# A nanobody against an archaeal thioredoxin

Target, an archaeal thioredoxin: MEITDRTFEQEVLQSDVPVFVDFWASWCLPCKVIEEILGELEEEFDGQVKICKMNVDRNRFTAQQYDIFGLPTYIIFRNGSPIFRDMAAKSKKEFREIIEKYCL

Starting binder, a nanobody (VHH): QVQLQESGGGLVQAGGSLRLSCATSTHLSSNYVMAWFRQAPGKEREFVAVLAWSNGVTDYANSVKNRFTISRDNAKNTVYLQMNSLKPEDTAVYYCAAQNSTDYVMLPGEGWNWGQGTQVTVSS

Co-folded model of the target and the binder:
């Protein structure tokens, strides 16, 4: 799900399930590989985690608020609070382990 | 450090075409990403197009999709931006930029190597 500065509070901070936020931009080619992996994982977890993506060029307020200095960057939110943060491309197995640890 | 030199800018009428070139000072390794950015007067620099050196994967800003094409010539160590169907809003200084990309790409800025820019002016 693509989110914006305007929808971040409703879709991320007020979510009833944990939210995995994937920060991206068109100039970030590793981000494209990650998008496919996260799409597959969202199906595997069947609504237990919400996968959101946010473009940092179009959403500078949120990107600055969370100190996004490079991409890909990932933040997991639970009950309105960031509980996990990491960066750089990862394998599908690594993402699955992260989601299992922090979202389930 | 890679040095980048843009050329091919100029004045063109709306609907016209122009091809920009970006010569690199040395042969790029497979890990490099090459990009074009542009900056209009009084505006922030914005992304235009990107190309991965290793496999030729590209992407574009929505405002230029289907009008602009980024490409490369390995033998000449040169990256191109073919700009078709130009509009007055495409008027800007165009910058070539490069980063030795791994699994993590810094936001555009000091972590990138930048050319000096070439002016493109599109008249109505």
């Amino acid at each position: 799900m693509e989110i914006t500065d305007r929808t971040f509070e409703q879709e991320v901070l007020q979510s009833d399930v944990p939210v995995f936020v994937d920060f991206w931009a068109s100039w970030c080619l590793p981000c494209k590989v990650i998008e496919e992996i996260l799409g597959e994982l969202e199906e595997e977890f069947d609504g237990q985690v919400k996968i959101c993506k946010m473009n940092v060029d179009r959403n500078r307020f949120t990107a600055q608020q969370y100190d996004i200095f490079g991409l890909p960057t990932y933040i997991i939110f639970r009950n309105g609070s960031p509980i996990f943060r990491d960066m750089a491309a990862k394998s599908k197995k690594e993402f699955r382990e992260i989601i299992e640890k922090y979202c389930l | 450090q890679v040095q980048l030199q843009e050329s091919g800018g100029g004045l063109v009428q709306a609907g016209g075409s122009l091809r920009l070139s970006c010569a690199t000072s040395t042969h790029l390794s497979s890990n490099y990403v090459m990009a074009w950015f542009r900056q209009a007067p009084g505006k922030e620099r914005e992304f235009v197009a990107v190309l991965a050196w290793s496999n030729g994967v590209t992407d574009y800003a929505n405002s230029v999709k289907n009008r602009f094409t980024i490409s490369r010539d390995n033998a000449k160590n040169t990256v191109y931006l073919q700009m078709n169907s130009l509009k007055p809003e495409d008027t800007a200084v165009y910058y070539c930029a490069a980063q030795n990309s791994t699994d993590y790409v810094m936001l555009p800025g000091e972590g990138w190597n930048w050319g000096q820019g070439t002016q493109v002016t599109v008249s109505s």

The site centers on the target's Trp27, with Leu29, Pro30 and Lys32 in the adjoining helix. It extends over the Phe69–Leu71 loop to Met87, Ala88 and Ala89. Numbering is sequential along each chain and follows no antibody scheme. All structures and binding outcomes here are computed predictions, not measurements.

The starting binder's CDR3 makes backbone hydrogen bonds from Asp103, Val105 and Leu107 to the target's Ala89, Leu71 and Phe69, respectively. Its Phe47, Val50, Val105, Leu107 and Pro108 surround the target's Trp27, while its Glu44 and Asp59 form salt bridges with the target's Arg60 and Lys32.

Each step mutates the running best, initially this design, and is judged against it. Mutations carry forward only when predicted binding improves.

## Step 1: L51Q

The predicted effect of L51Q on binding is essentially neutral. Leu51 in CDR2 only grazes the target's Leu29, and glutamine does the same. So marginal a contact probably makes little distinction between a hydrocarbon and an amide. Leu51 stays.

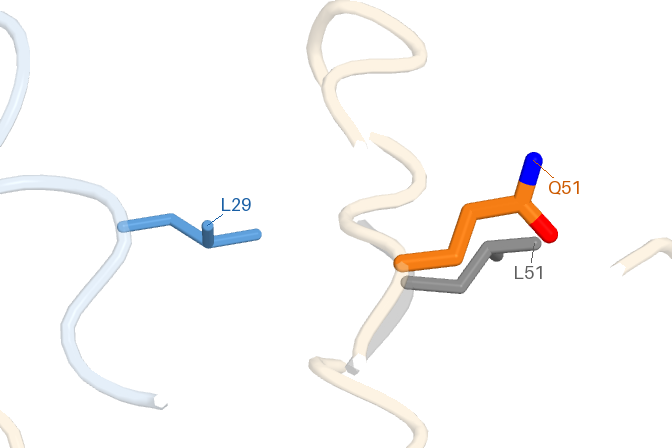
L51Q beside the target's Leu29, with the old side chain gray, the new one orange and the target's residues blue. These views use one predicted model apiece and draw its polar contacts as dashes; some don't hold up in repeat predictions, and the text doesn't count them.

## Step 2: D103L

For D103L, the computed call is binding greatly weakened relative to the running best. Asp103 in CDR3 hydrogen-bonds to the target's Ala89 through its backbone, and the leucine variant has no reliable placement on the target. Leucine could in principle make the same bond, which suggests that its bulkier, nonpolar side chain suits the spot poorly.

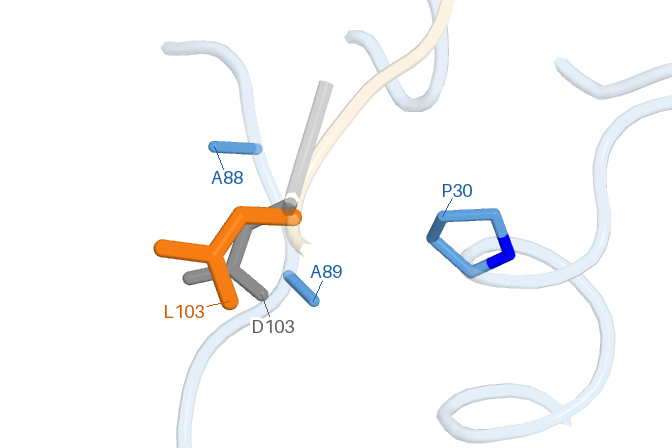
D103L with the target's Pro30, Ala88 and Ala89.

## Step 3: D103K/Y104F/L107P

The D103K/Y104F/L107P variant loses much of its predicted affinity, and its pose is uncertain. In CDR3, lysine reverses the charge at 103, and phenylalanine removes the hydroxyl from Tyr104, which hydrogen-bonds to the backbone of the target's Gly70. Proline at 107 lacks an amide hydrogen and could disrupt backbone pairing with the target's Phe69. The three effects cannot be separated.

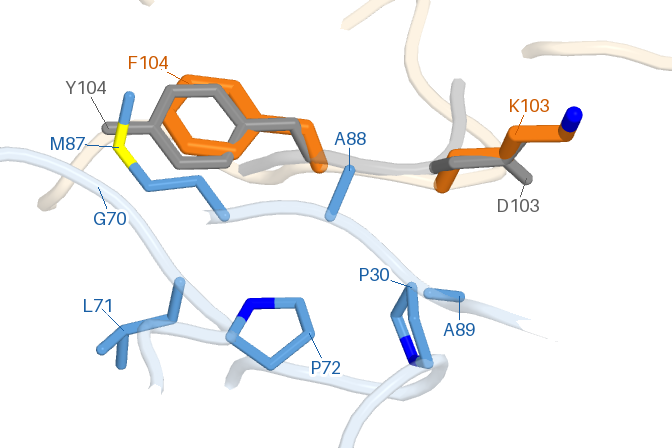
Y104F and D103K near the target's Gly70, Leu71, Met87, Ala88 and Ala89.

## Step 4: V50Y

V50Y is expected to reduce binding sharply. Val50 in CDR2 rests against the target's Trp27 and Leu29, whereas the tyrosine variant cannot be placed with confidence. A phenolic ring probably needs more room than this valine occupies.

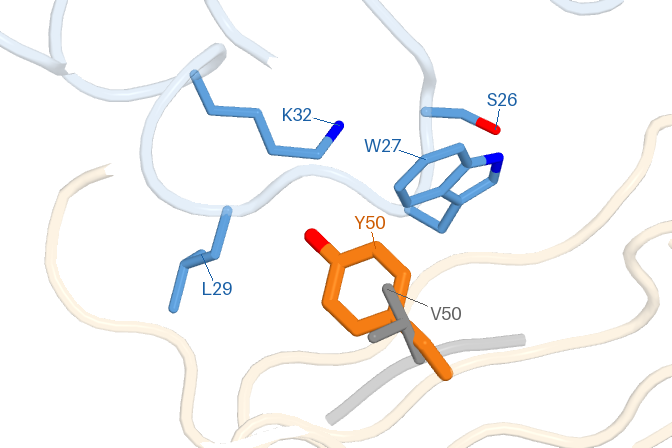
V50Y with the target's Ser26, Trp27, Leu29 and Lys32.

## Step 5: T58F/D59Q/D103F

In the model, T58F/D59Q/D103F hurts binding severely, leaving no dependable pose. In CDR2, Thr58 only brushes the target's Lys32, while Asp59 forms a salt bridge with it that neutral glutamine cannot keep. Phenylalanine at 103 may repeat the difficulty seen with leucine, although no single mutation can be blamed here.

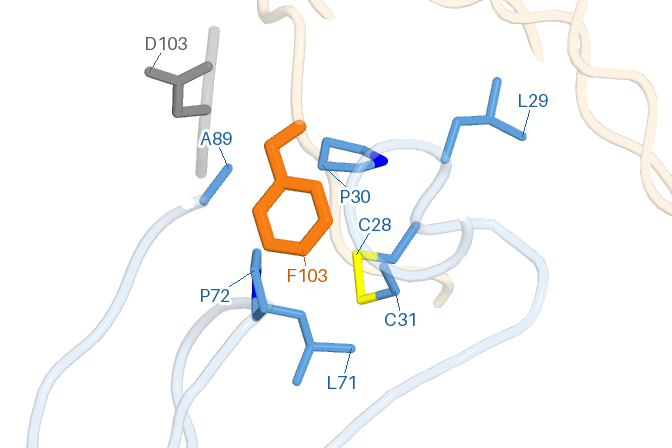
D103F, with the variant laid onto the earlier design's pose, near the target's Pro30, Leu71, Pro72 and Ala89.

## Step 6: D59H/D103G/P108R

Variant D59H/D103G/P108R shows a predicted gain in affinity and becomes the running best. The pose shifts. Position 59 gives up its salt bridge with the target's Lys32 and, as histidine, lies against the target's Trp27 and Asp57. Gly103 keeps the backbone bond to the target's Ala89 without needing room for a side chain. Where Pro108 touched the target's Trp27, Arg108 lies along its Phe69 and forms a salt bridge with its Asp67.

The binder's Val33 and Ala52 also gain contact with the target's Trp27, and Ala52 with Leu29, while the framework contacts of Glu44 and Phe47 disappear. The shift apparently trades framework contacts for better CDR packing, but the credit belongs to the three mutations jointly.

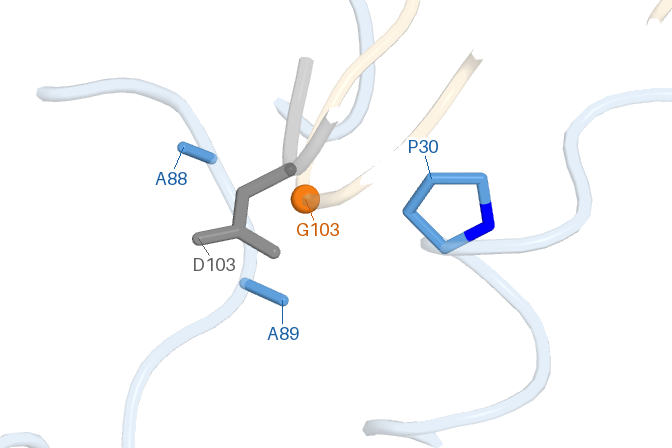
D103G with the target's Pro30, Ala88 and Ala89.

## Step 7: L107F

The predicted effect of L107F is strongly detrimental. Leu107 in CDR3 now nestles among the target's Trp27, Ile68, Phe69 and Leu71, still pairing with the Phe69 backbone. With phenylalanine, no trustworthy pose emerges. The ring is also hydrophobic, so its size and flat shape are the likely problem.

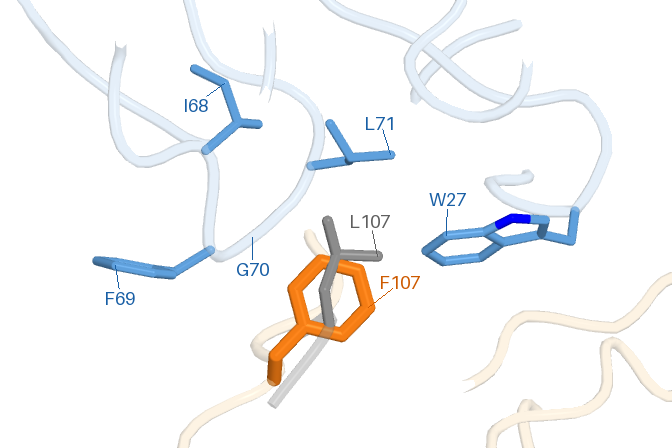
L107F among the target's Trp27, Ile68, Phe69 and Leu71.

## Step 8: N100D

For N100D, the computed call is improved binding, and the mutation joins the running best. Neither asparagine nor aspartate at this CDR3 position makes a lasting contact with the target, and the neighboring Ser101 loses its packing against the target's Pro30. The contacts do not explain the gain.

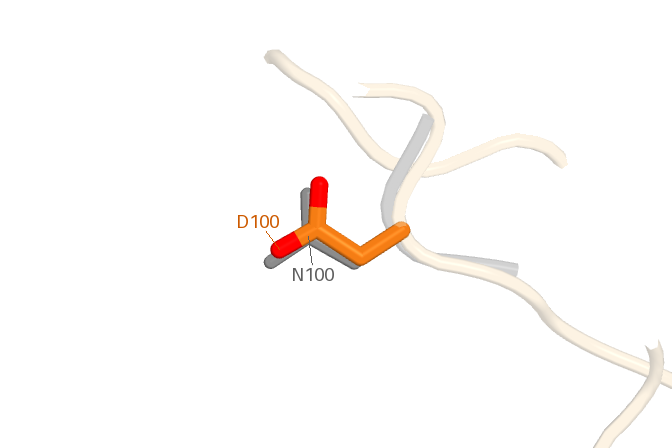
N100D, with no target residue close enough to be drawn.

## Step 9: S101T

The S101T variant suffers a large loss of predicted affinity. Ser101 in CDR3 only skims the target's Leu29 and Pro30, while threonine, with its extra methyl group, packs against Pro30. That added contact does not account for the loss, though a β-branched residue might strain the loop.

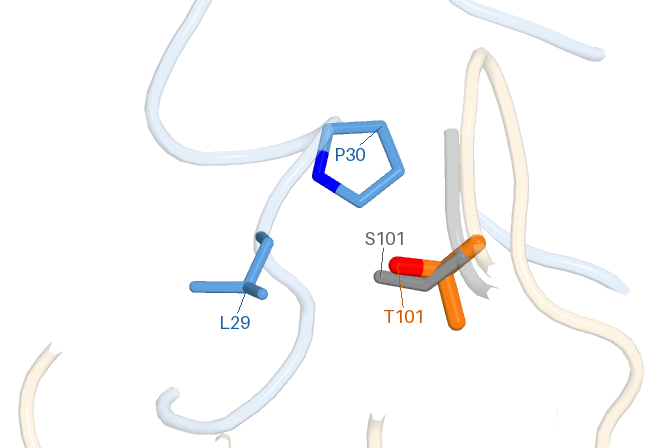
S101T beside the target's Leu29 and Pro30.

## Step 10: H59D

H59D is expected to cut binding drastically, and the model finds no convincing pose. The reversion replaces a ring lying against the target's Trp27 and Asp57 with a carboxylate that Asp57 may repel. Aspartate had a partner in the target's Lys32 in the starting pose, so its suitability seems to depend on how the binder sits.

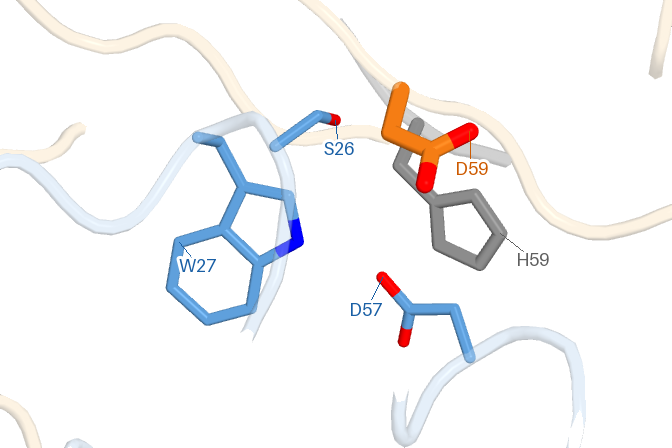
H59D with the target's Ser26, Trp27 and Asp57.

## Step 11: M106N/L107P/R108A

In the model, M106N/L107P/R108A hurts binding badly and leaves the pose unresolved. All three original CDR3 residues contact the target's Phe69. Asparagine makes position 106 polar, proline alters both the side chain and the backbone at 107, and alanine at 108 cannot form a salt bridge with the target's Asp67. Any or all of these may contribute.

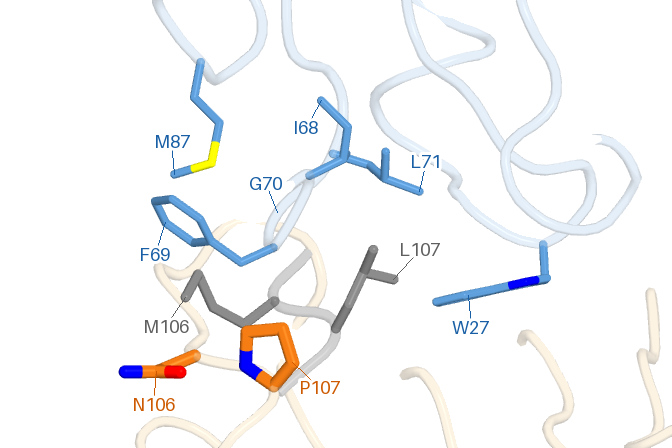
L107P and M106N, with the variant laid onto the earlier design's pose, near the target's Trp27, Phe69, Leu71 and Met87.

## Step 12: H59K

Variant H59K shows a large predicted loss in affinity. The pose shifts, and Lys59 forms a salt bridge with the target's Asp67 and touches its Phe69, in place of histidine's contacts with Trp27 and Asp57. The binder's Val33 and Ala52 lose their hold on the target's Trp27, and Ala52 on Leu29. The new ion pair apparently cannot repay that packing. With both aspartate and lysine faring poorly, histidine's ring may matter more here than charge.

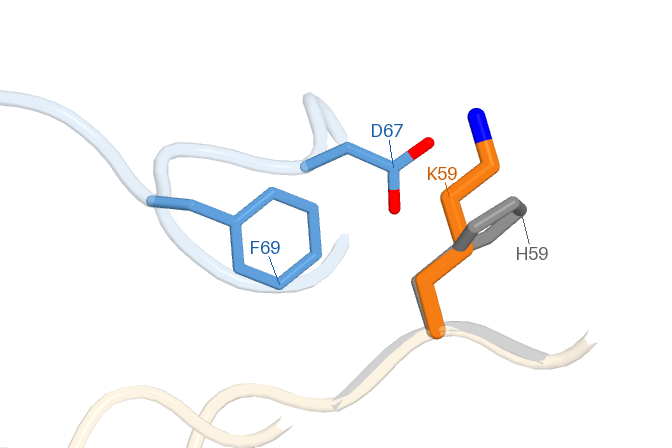
H59K, with the old binder laid onto the new pose, beside the target's Asp67 and Phe69.

## Step 13: L107N

The predicted effect of L107N is again strongly detrimental, with no secure pose. Asparagine has roughly leucine's shape but brings a polar amide to the space among the target's Trp27, Ile68, Phe69 and Leu71. Together with L107F, this suggests that the position needs both nonpolar character and the proper size.

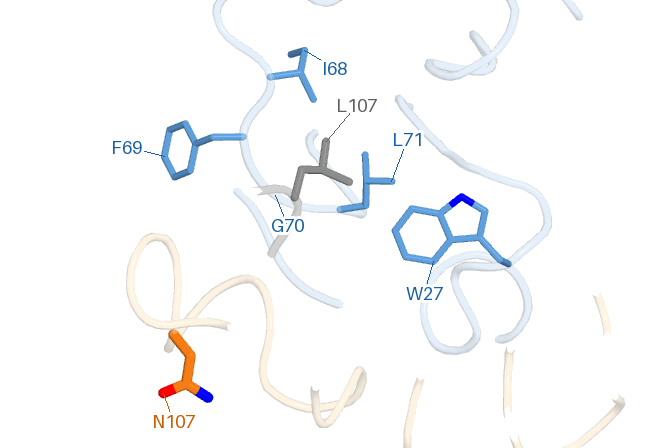
L107N, with the variant laid onto the earlier design's pose, among the target's Trp27, Ile68, Phe69 and Leu71.

## Step 14: Y32F/Y104F/L107D

For Y32F/Y104F/L107D, the computed call is greatly weakened binding, and the placement is doubtful. Tyr32 in CDR1 has no persistent target contact, and Tyr104 now rests on the target's Met87 and Ala88. Each loses only a hydroxyl. The charge entering the hydrophobic surroundings of position 107 is the likeliest cause, although this variant does not isolate it.

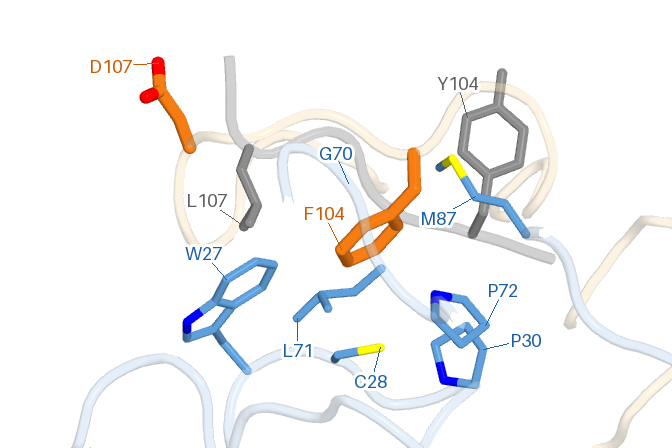
Y104F and L107D near the target's Trp27, Gly70, Leu71 and Met87.

## Step 15: Y104K

The Y104K variant gains predicted affinity and becomes the running best. Tyr104 packs against the target's Met87 and Ala88. Lysine keeps only the Ala88 contact, while the binder's Met106 gains one with Met87. No new salt bridge appears, so the benefit may come from a slimmer, flexible side chain letting the neighboring methionine settle against the target.

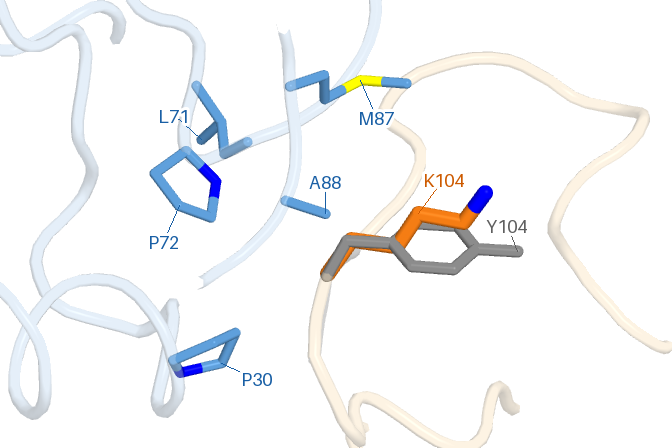
Y104K with the target's Leu71, Pro72, Met87 and Ala88.

## Step 16: V105M

V105M is expected to reduce binding heavily. Val105 in CDR3 fits against the target's Trp27, Cys28 and Leu71. Methionine keeps the first two contacts and the backbone bond to Leu71, but exchanges packing on Leu71 for Pro30. The binder's Met106 also loses the target's Met87. The longer chain probably unsettles a segment that compact valine holds in place.

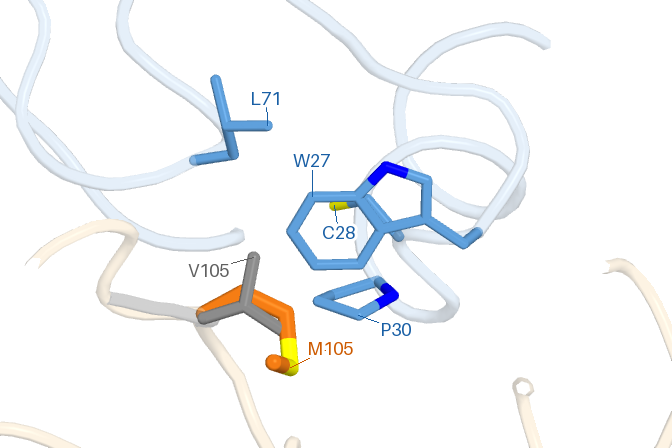
V105M among the target's Trp27, Cys28, Pro30 and Leu71.

## Step 17: N31F

In the model, N31F hurts binding. Asn31 in CDR1 makes only glancing contact with the target's Leu29, and phenylalanine does no more. The ring adds hydrophobic surface without finding a partner, but the contacts give no clear reason for the loss.

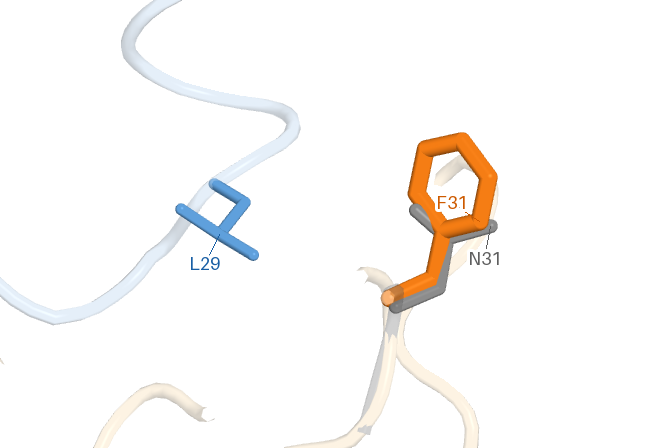
N31F beside the target's Leu29.

## Step 18: S54A

Variant S54A shows essentially no change in predicted affinity. Ser54 in CDR2 sits at the fringe of the target's Leu29, and alanine packs against it. A methyl group suits a leucine neighbor, but the contact is presumably too minor to matter. Ser54 stays.

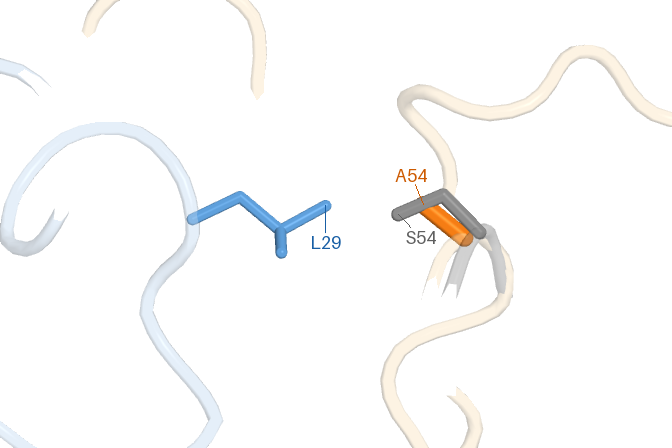
S54A beside the target's Leu29.

## Step 19: V33M/V57S/V105F

The predicted effect of V33M/V57S/V105F is severely detrimental, and no credible pose remains. All three valines, one from each CDR, touch the target's Trp27, and Val57 also touches its Ser26. Methionine and phenylalanine add bulk, while serine removes nonpolar surface. Crowding at 105 would agree with V105M, but the individual contributions are unknown.

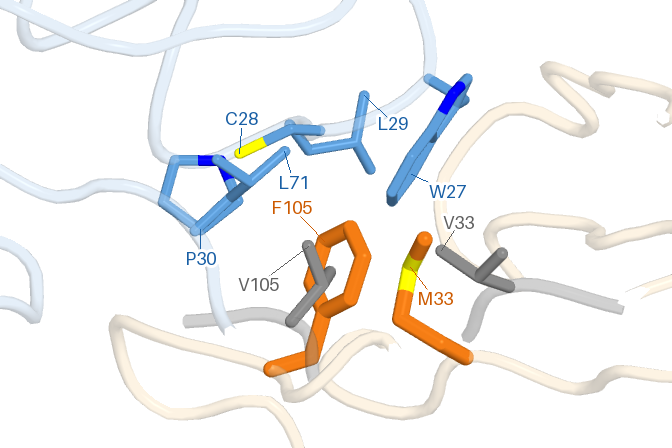
V105F and V33M with the target's Trp27, Cys28, Leu29, Pro30 and Leu71.

## The resulting design

The best design overall carries D59H/N100D/D103G/Y104K/P108R. It is predicted to bind far better than the starting nanobody, and its interface is modeled with confidence.

Final binder: QVQLQESGGGLVQAGGSLRLSCATSTHLSSNYVMAWFRQAPGKEREFVAVLAWSNGVTHYANSVKNRFTISRDNAKNTVYLQMNSLKPEDTAVYYCAAQDSTGKVMLRGEGWNWGQGTQVTVSS

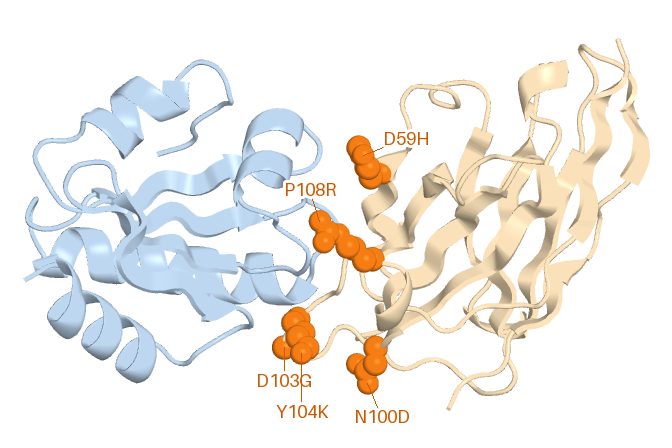
The whole final complex, with the target pale blue, the binder pale orange and the side chains that differ from the start as orange spheres.

## What this target wants

The predictions favor a close, mostly aliphatic enclosure of the target's Trp27, formed by the binder's Val33, Val50, Ala52, Val57, Val105 and Leu107 and joined by the ring of His59. Alongside it, CDR3 positions 103, 105 and 107 make backbone hydrogen bonds to the target's Ala89, Leu71 and Phe69.

Among the residues tried, the models prefer compact valine at 50 and 105, leucine at 107, histidine at 59 in the shifted pose, and lysine over tyrosine at 104, with Met106 reaching the target's Phe69 and Met87. Glycine at 103 and an arginine at 108 that pairs with the target's Asp67 are favored as part of a combination, without separate tests. Aspartate at 100 and serine at 101 are preferred for reasons the contacts leave open, while positions 51 and 54 tolerate the changes tried.

The predictions argue against extra bulk at 31, 50, 101, 103, 105 and 107, against polarity at 107, and against a salt bridge gained at the expense of packing around the target's Trp27.